The target was a glutaredoxin from Sphingomonadaceae, a member of a family of small thiol-dependent redox proteins.

Target sequence: MASAYRARGSAAAPIVIYGSRWCGITMMVRRHLDRAGIPYRFVDWEAHPEVRSELEWLAGGRLASPTIKLGGQVLVQPSMRELEWALARVGYR

Starting binder, a 90-residue miniprotein: GKMTADEFEAKVRALVEADASDEDYEALMAEVAASLGLSNPNMFADPDRPTLSFSNGDEGELTFESREAAEEVFFLVVDAMYAAEEREIA

In silico complex, binder last:
């Protein structure tokens, strides 16, 4: 049963960015992660409408671009400073 | 009065030429949002319309002469704000 416990290890969870590709804040976040070489998955909610109810739950009851899942945290429309603090907390720097 | 697309573009280009700070861009975004009756200026382009909209669930928009003109200003703002924020983090 050791493998089941190791599957819950402390390794950083993937970064997932939900939002619109036509959103300025979303574009700035993606550029920042690309420049830093930090991997992430972008989910364009216009191409994936099935994710909208989960996003409303994560973002406190409304759909907001971007909403970012990062290391057990959820960031809603973060500033670049807020993004940097969240990245540092989980060790991506 | 309400800020027009031409006024917004002119202000953006002036800030770019001045190598303006993050605070200057934030002030411009607050100014355009206020002129449109909005409180949170998250900017969106539209792939099919000659507009930039500023909304957090509410709409106010600037209409440009073409979709391409609006898109050019959209990326100009995004690139400039990112560069200004990057200098602030340094």
């Amino acid at each position: 049963m050791a493998s089941a416990y190791r599957a819950r290890g402390s390794a950083a969870a993937p970064i997932v960015i939900y939002g619109s590709r036509w959103c300025g804040i979303t574009m700035m976040v993606r550029r920042h992660l690309d420049r830093a070489g930090i991997p992430y998955r972008f989910v364009d909610w216009e191409a994936h409408p099935e994710v909208r109810s989960e996003l409303e739950w994560l973002a406190g009851g409304r759909l907001a671009s971007p909403t970012i899942k990062l290391g057990g945290q959820v960031l809603v429309q973060p500033s670049m400073r807020e993004l940097e603090w969240a990245l540092a907390r989980v060790g991506y720097r | 009065g309400k800020m027009t697309a031409d006024e917004f573009e002119a202000k953006v280009r002036a800030l770019v030429e001045a190598d303006a700070s993050d605070e200057d861009y934030e002030a411009l975004m607050a100014e355009v949002a206020a002129s449109l009756g909005l409180s949170n200026p998250n900017m969106f382009a539209d792939p099919d319309r000659p507009t930039l909209s500023f909304s957090n669930g509410d709409e106010g928009e600037l209409t440009f002469e073409s979709r391409e003109a609006a898109e050019e200003v959209f990326f100009l703002v995004v690139d400039a704000m990112y560069a200004a924020e990057e200098r602030e983090i340094a």

The site on the target ran from the loop residues W22 and C23, across a largely nonpolar helical patch at G24, I25, M27 and M28, to R31, H32 and R35, with M80, R81 and E84 nearby. The binder met it with a loop around positions 42 to 47 and with its third helix. All structures and changes in binding described here came from computation, not experiment.

The first round changed F to H at position 44 and Y to A at position 82, and the variant was expected to outperform the start. Histidine kept the contact with target C23 but lost S65. Alanine reached only target R31, where tyrosine had also covered M28, H32 and R35, while binder V78 gained target M28. These mostly reduced contacts did not explain the gain. The variant became the working design.

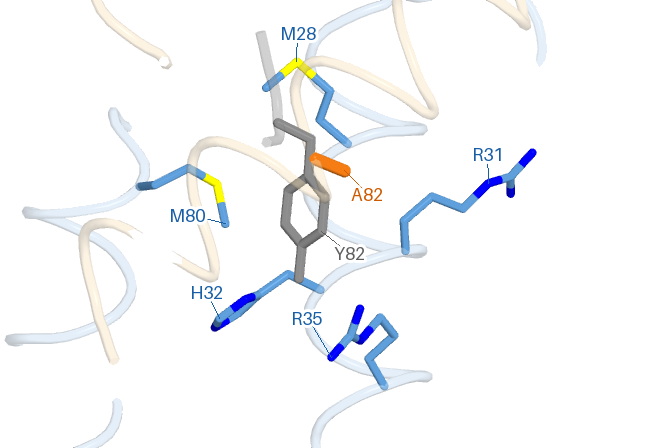
Y to A at position 82 beside target M28, R31, H32 and R35, with the old side chain gray, the new one orange and target residues blue. Throughout, dashed lines are the polar contacts of just the one model drawn; the text goes by what most predictions agree on, which may be fewer bonds.

The reverse substitution, A to Y at position 82, severely compromised predicted affinity. Alanine had rested on target R31, but the tyrosine variant could not be placed reliably. Since the start had accommodated tyrosine alongside binder F44, its cost probably depended on the surrounding sequence.

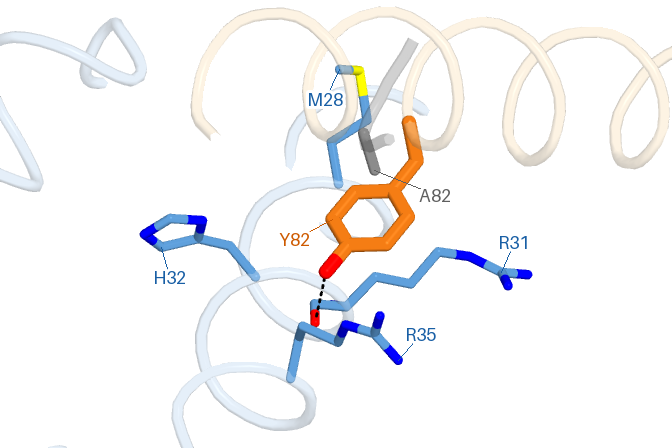
A to Y at position 82, near target M28, R31, H32 and R35.

Changing F to K at position 74 and F to D at position 75 appeared to hurt modelled binding badly. Binder F74 had covered target W22, C23, G24 and M27, and F75 had touched W22; afterwards no dependable arrangement emerged. Charged groups probably suited this nonpolar surface poorly, although the two effects were not separated.

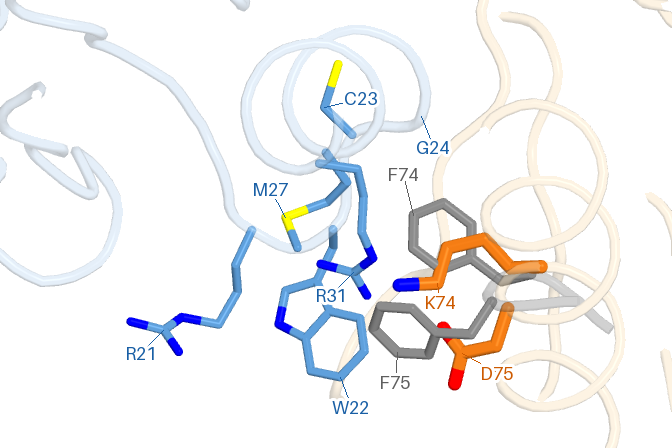
F to K at position 74 and F to D at position 75, laid onto the earlier pose beside target W22, C23, G24 and M27.

The variant with H to L at position 44, A to F at position 45 and D to E at position 79 was predicted to bind less well. Each position kept its target partner: C23, W22 and R31, respectively. Elsewhere, binder E71 and V78 lost their packing on target W22 and M28, which may have outweighed a new salt bridge from binder E86 to target R31.

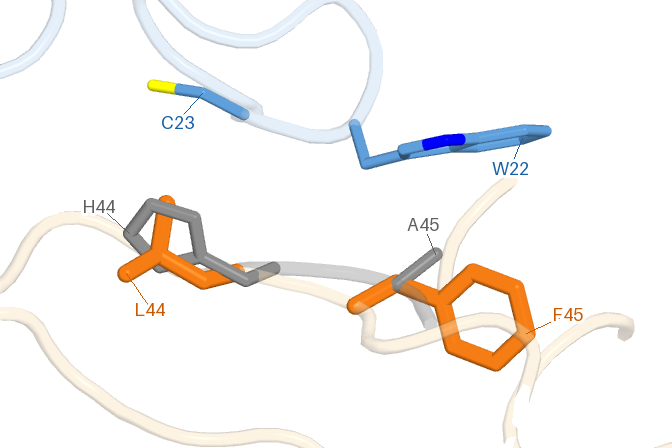
H to L at position 44 and A to F at position 45, with target W22 and C23.

With D to L at position 22, the binder was expected to come out level with the working design. Neither side chain, on the second helix, made steady contact with the target, and the substitution was not kept.

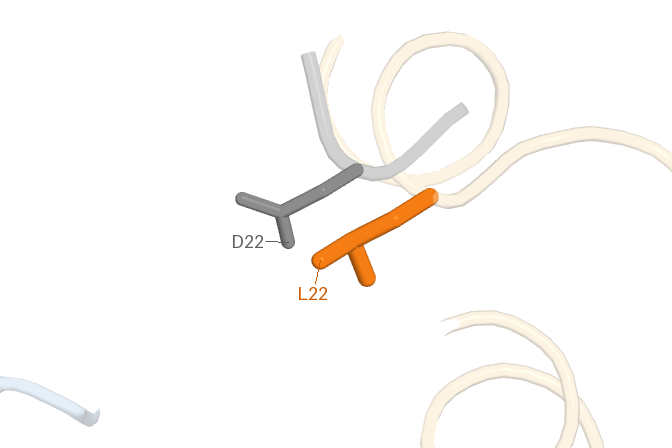
D to L at position 22, with no target residue close enough to be drawn.

Substituting V to I at position 78 and E to N at position 85 spared predicted affinity without improving it. The longer isoleucine added target G24 to valine's contacts with M27 and M28. Asparagine only grazed target M80, whereas glutamate had lain against both M28 and M80. A gain and a loss of packing may have cancelled, and the working design stood.

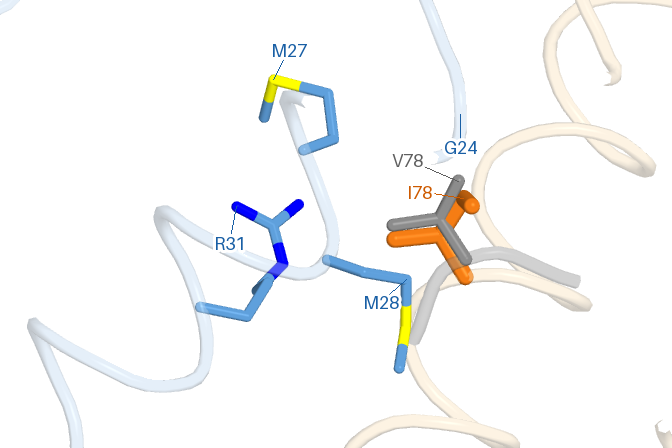
V to I at position 78, among target G24, M27, M28 and R31.

A round combining N to Y at position 42, M to Y at position 43 and F to K at position 75 seemed very damaging to computed binding. Binder N42 had touched target I25, the backbone of binder M43 had hydrogen-bonded to that of target G24, and binder F75 had met target W22. The variant had no trustworthy placement, so crowding in the loop and an ill-placed charge both remained possible causes.

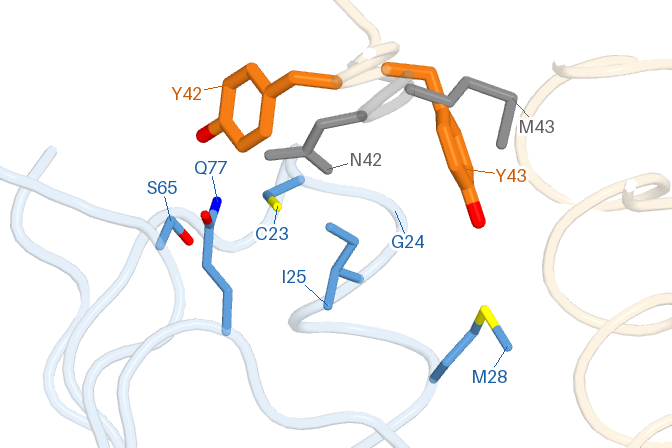
N to Y at position 42 and M to Y at position 43, near target G24, I25, S65 and Q77.

The variant with E to F at position 85 was predicted to bind far better. Glutamate had contacted target M28 and M80, whereas the ring settled among H32, M80, R81 and E84. Binder E86 also gained a hydrogen bond to target H32, though binder N42 and A82 lost packing. Phenylalanine plausibly covered the methionine and the nonpolar parts of its neighbours without the cost of burying a charge. This became the working design.

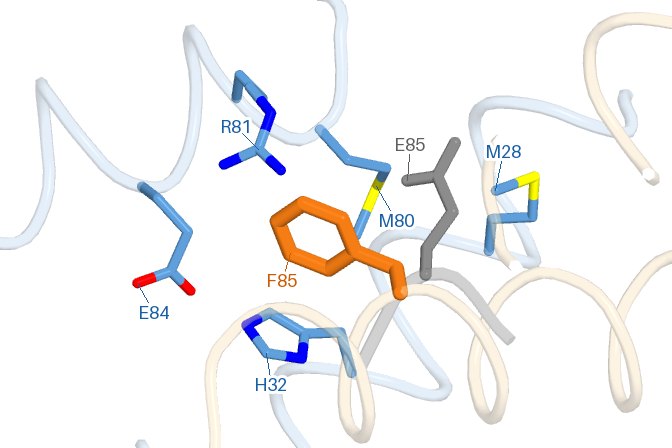
E to F at position 85, with target M28, H32, M80, R81 and E84.

With N to V at position 42 and F to D at position 85, the binder was expected to fall far behind. Valine packed against target I25, which asparagine had only brushed. Aspartate, however, retained just a glancing contact with target H32, and binder E86 lost its hold on that histidine. Removal of the ring was the likelier cause, given the preceding round.

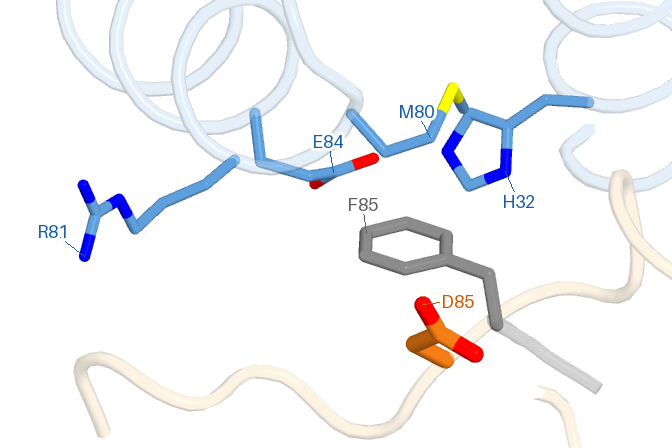
F to D at position 85, facing target H32, M80, R81 and E84.

The pairing of A to Y at position 45 with F to Y at position 85 sharply reduced predicted affinity. Both positions kept their contacts, and binder Y85 even added a hydrogen bond to the backbone of target M80, while binder E71 lost target W22. The contacts did not account for so large a decline.

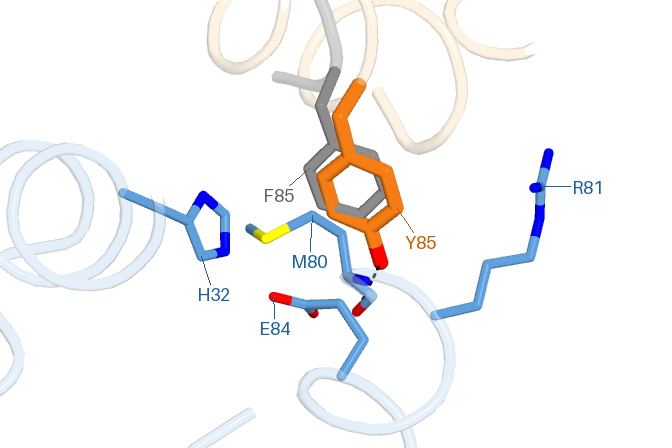
F to Y at position 85, beside target H32, M80, R81 and E84.

Together, H to N at position 44, F to Y at position 75 and E to D at position 86 appeared to weaken modelled binding. Asparagine lost target C23, tyrosine kept target W22 but lost M27, and aspartate preserved the polar links to target H32 and R35 without glutamate's packing. The loop also seemed to slip: binder M43 and A45 lost their backbone hydrogen bonds, and binder P41 took over the one to target G24.

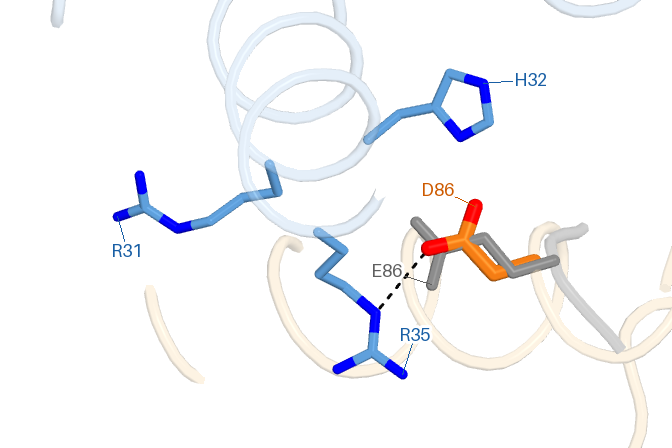
E to D at position 86, near target R31, H32 and R35.

The variant carrying D to L at position 22, H to W at position 44 and I to A at position 89 was computed to bind worse. Leucine made no steady contact, while tryptophan spread beyond target C23 to S20, W22 and S65. Alanine gave up isoleucine's packing on target E84, and binder E86 lost its salt bridge to target R35. Broader loop contact apparently did not ensure a better interface.

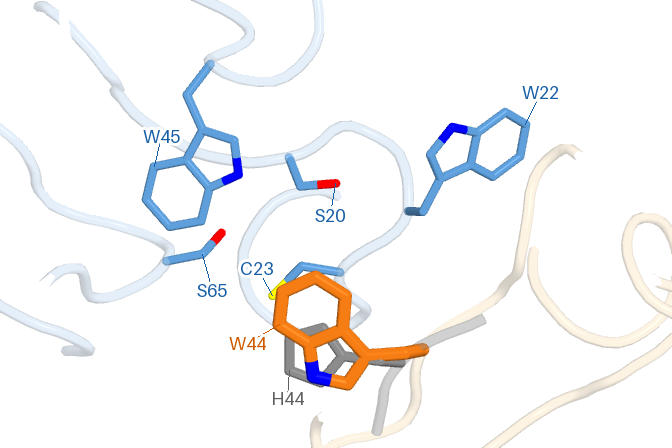
H to W at position 44, with target S20, W22, C23 and S65.

Taken alone, A to F at position 45 was expected to trail the working design. The backbone hydrogen bond and packing with target W22 persisted, but binder E71 lost W22 and binder F74 lost target M27. An aromatic ring here may have disturbed neighbouring contacts, consistent with both earlier variants that carried one.

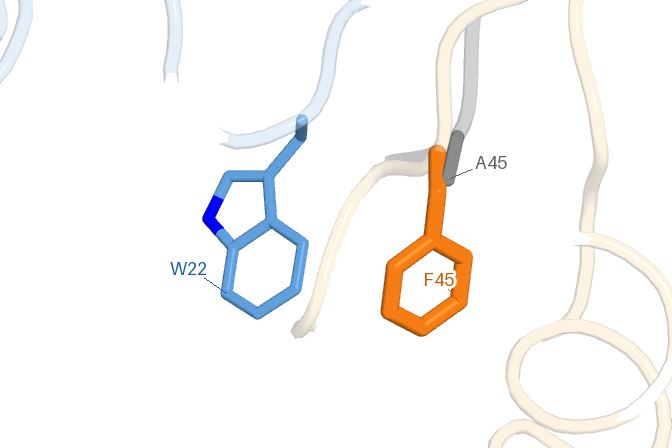
A to F at position 45, next to target W22.

The substitution A to Y at position 82, now in the presence of binder F85, left predicted affinity about unchanged. Tyrosine replaced alanine's faint contacts with packing on target M28, R31, H32 and R35 and a hydrogen bond to H32. Binder E86 lost its own bond to that histidine, and binder V78 and F85 each lost some packing, suggesting an even trade. Alanine stayed.

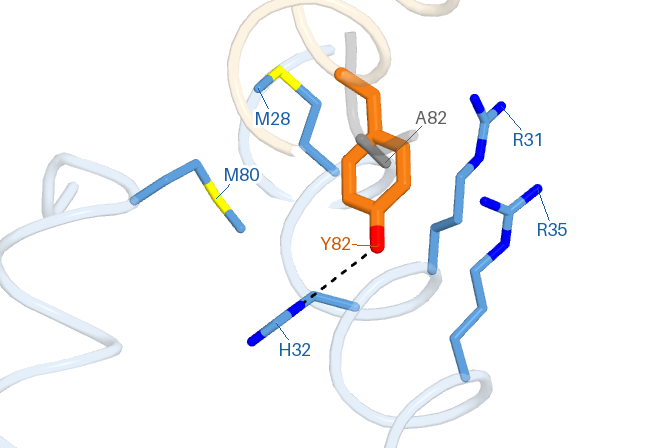
A to Y at position 82, among target M28, R31, H32, R35 and M80.

Combining F to T at position 74, M to Y at position 81 and F to M at position 85 seemed to harm computed binding greatly. The two phenylalanines had covered opposite ends of the site, with binder M81 on target M28 between them. No credible complex resulted, perhaps because both rings were removed at once.

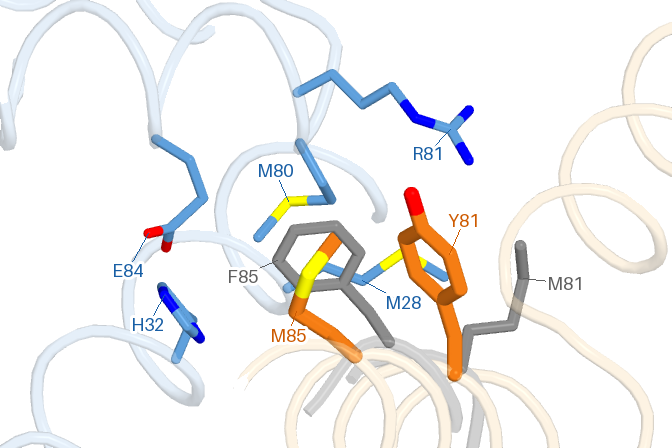
F to M at position 85 and M to Y at position 81, near target M28, H32, M80 and E84.

The variant with P to Y at position 47 was predicted to bind about as well as the working design. Either ring lay against target W22, and the larger one found no additional partner. Proline was retained in the loop.

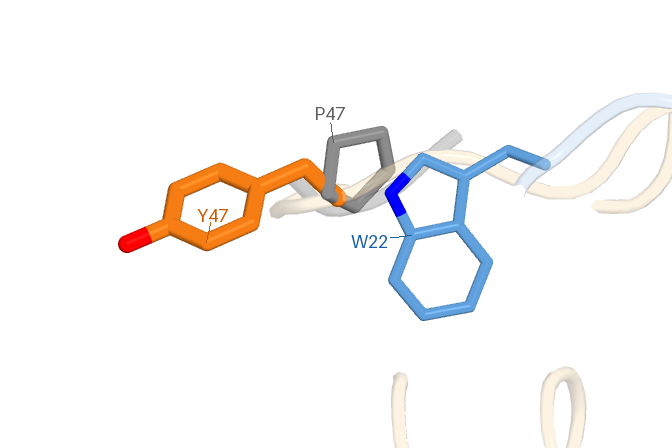
P to Y at position 47, beside target W22.

With D to L at position 22, A to I at position 45 and A to Y at position 82, the binder was expected to come out ahead. Leucine reached target R81, which aspartate had not, and binder E26 formed a salt bridge to it. Isoleucine kept alanine's backbone bond and packing with target W22, and tyrosine again spanned target M28, R31, H32 and R35. Binder N40 and P41 gained hydrogen bonds to target Q77, while binder F74 left target W22 and C23. The leucine and tyrosine had brought no gain singly and the isoleucine was never tried alone, so the credit belonged to the combination, which became the working design.

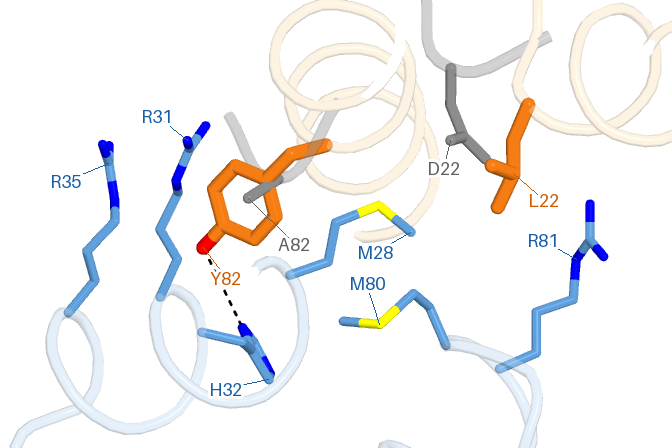
A to Y at position 82 and D to L at position 22, with target M28, R31, H32, R35 and R81.

The substitutions D to N at position 79, E to D at position 86 and E to Y at position 88 lowered predicted affinity. Asparagine reduced the salt bridge with target R31 to a hydrogen bond, aspartate kept the bridge to target R35, and tyrosine touched target R81 without glutamate's charge pairing. Losing two salt bridges was a plausible cause, though binder P41 and Y82 also lost hydrogen bonds.

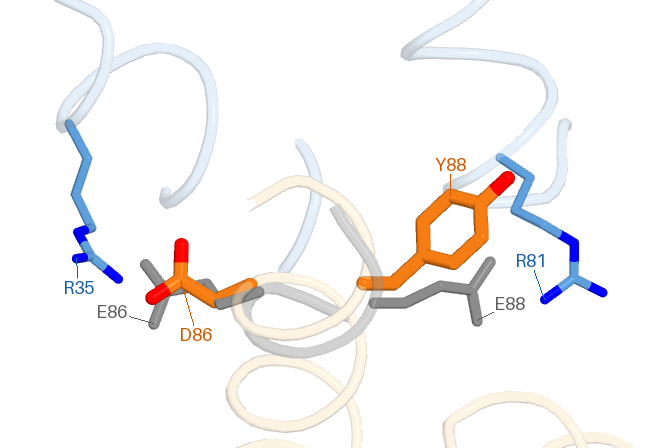
E to Y at position 88 and E to D at position 86, facing target R35 and R81.

The best design was therefore the one with L22, H44, I45 and F85, and with its original Y82 restored. It was predicted to bind far better than the start, through a confidently modelled interface.

Final sequence: GKMTADEFEAKVRALVEADASLEDYEALMAEVAASLGLSNPNMHIDPDRPTLSFSNGDEGELTFESREAAEEVFFLVVDAMYAAFEREIA

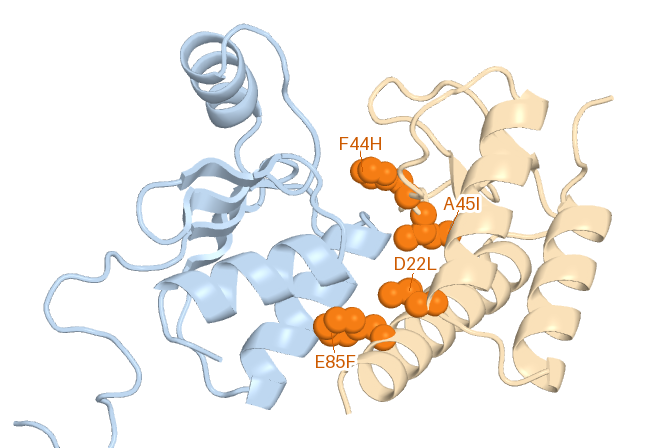
The whole final complex, with the target pale blue, the binder pale orange and side chains that differ from the start as orange spheres.

For this target, the predictions most clearly favored phenylalanine at binder position 85, set against target H32, M80 and E84. They also favored nonpolar residues at positions 74, 75 and 81, over target G24, M27 and M28, and acidic ones at 79, 86 and 88, opposite target R31, R35 and R81, although these were only varied in combinations. The preferred loop kept backbone hydrogen bonds from positions 43 and 45 to target G24 and W22, with histidine at 44 and alanine or isoleucine at 45. The value of tyrosine at 82 and leucine at 22 depended on the rest of the sequence. The predictions disfavored variants with an aromatic ring at 45, charges at 74 or 75, an acid at 85, or fewer salt bridges to the target's arginines.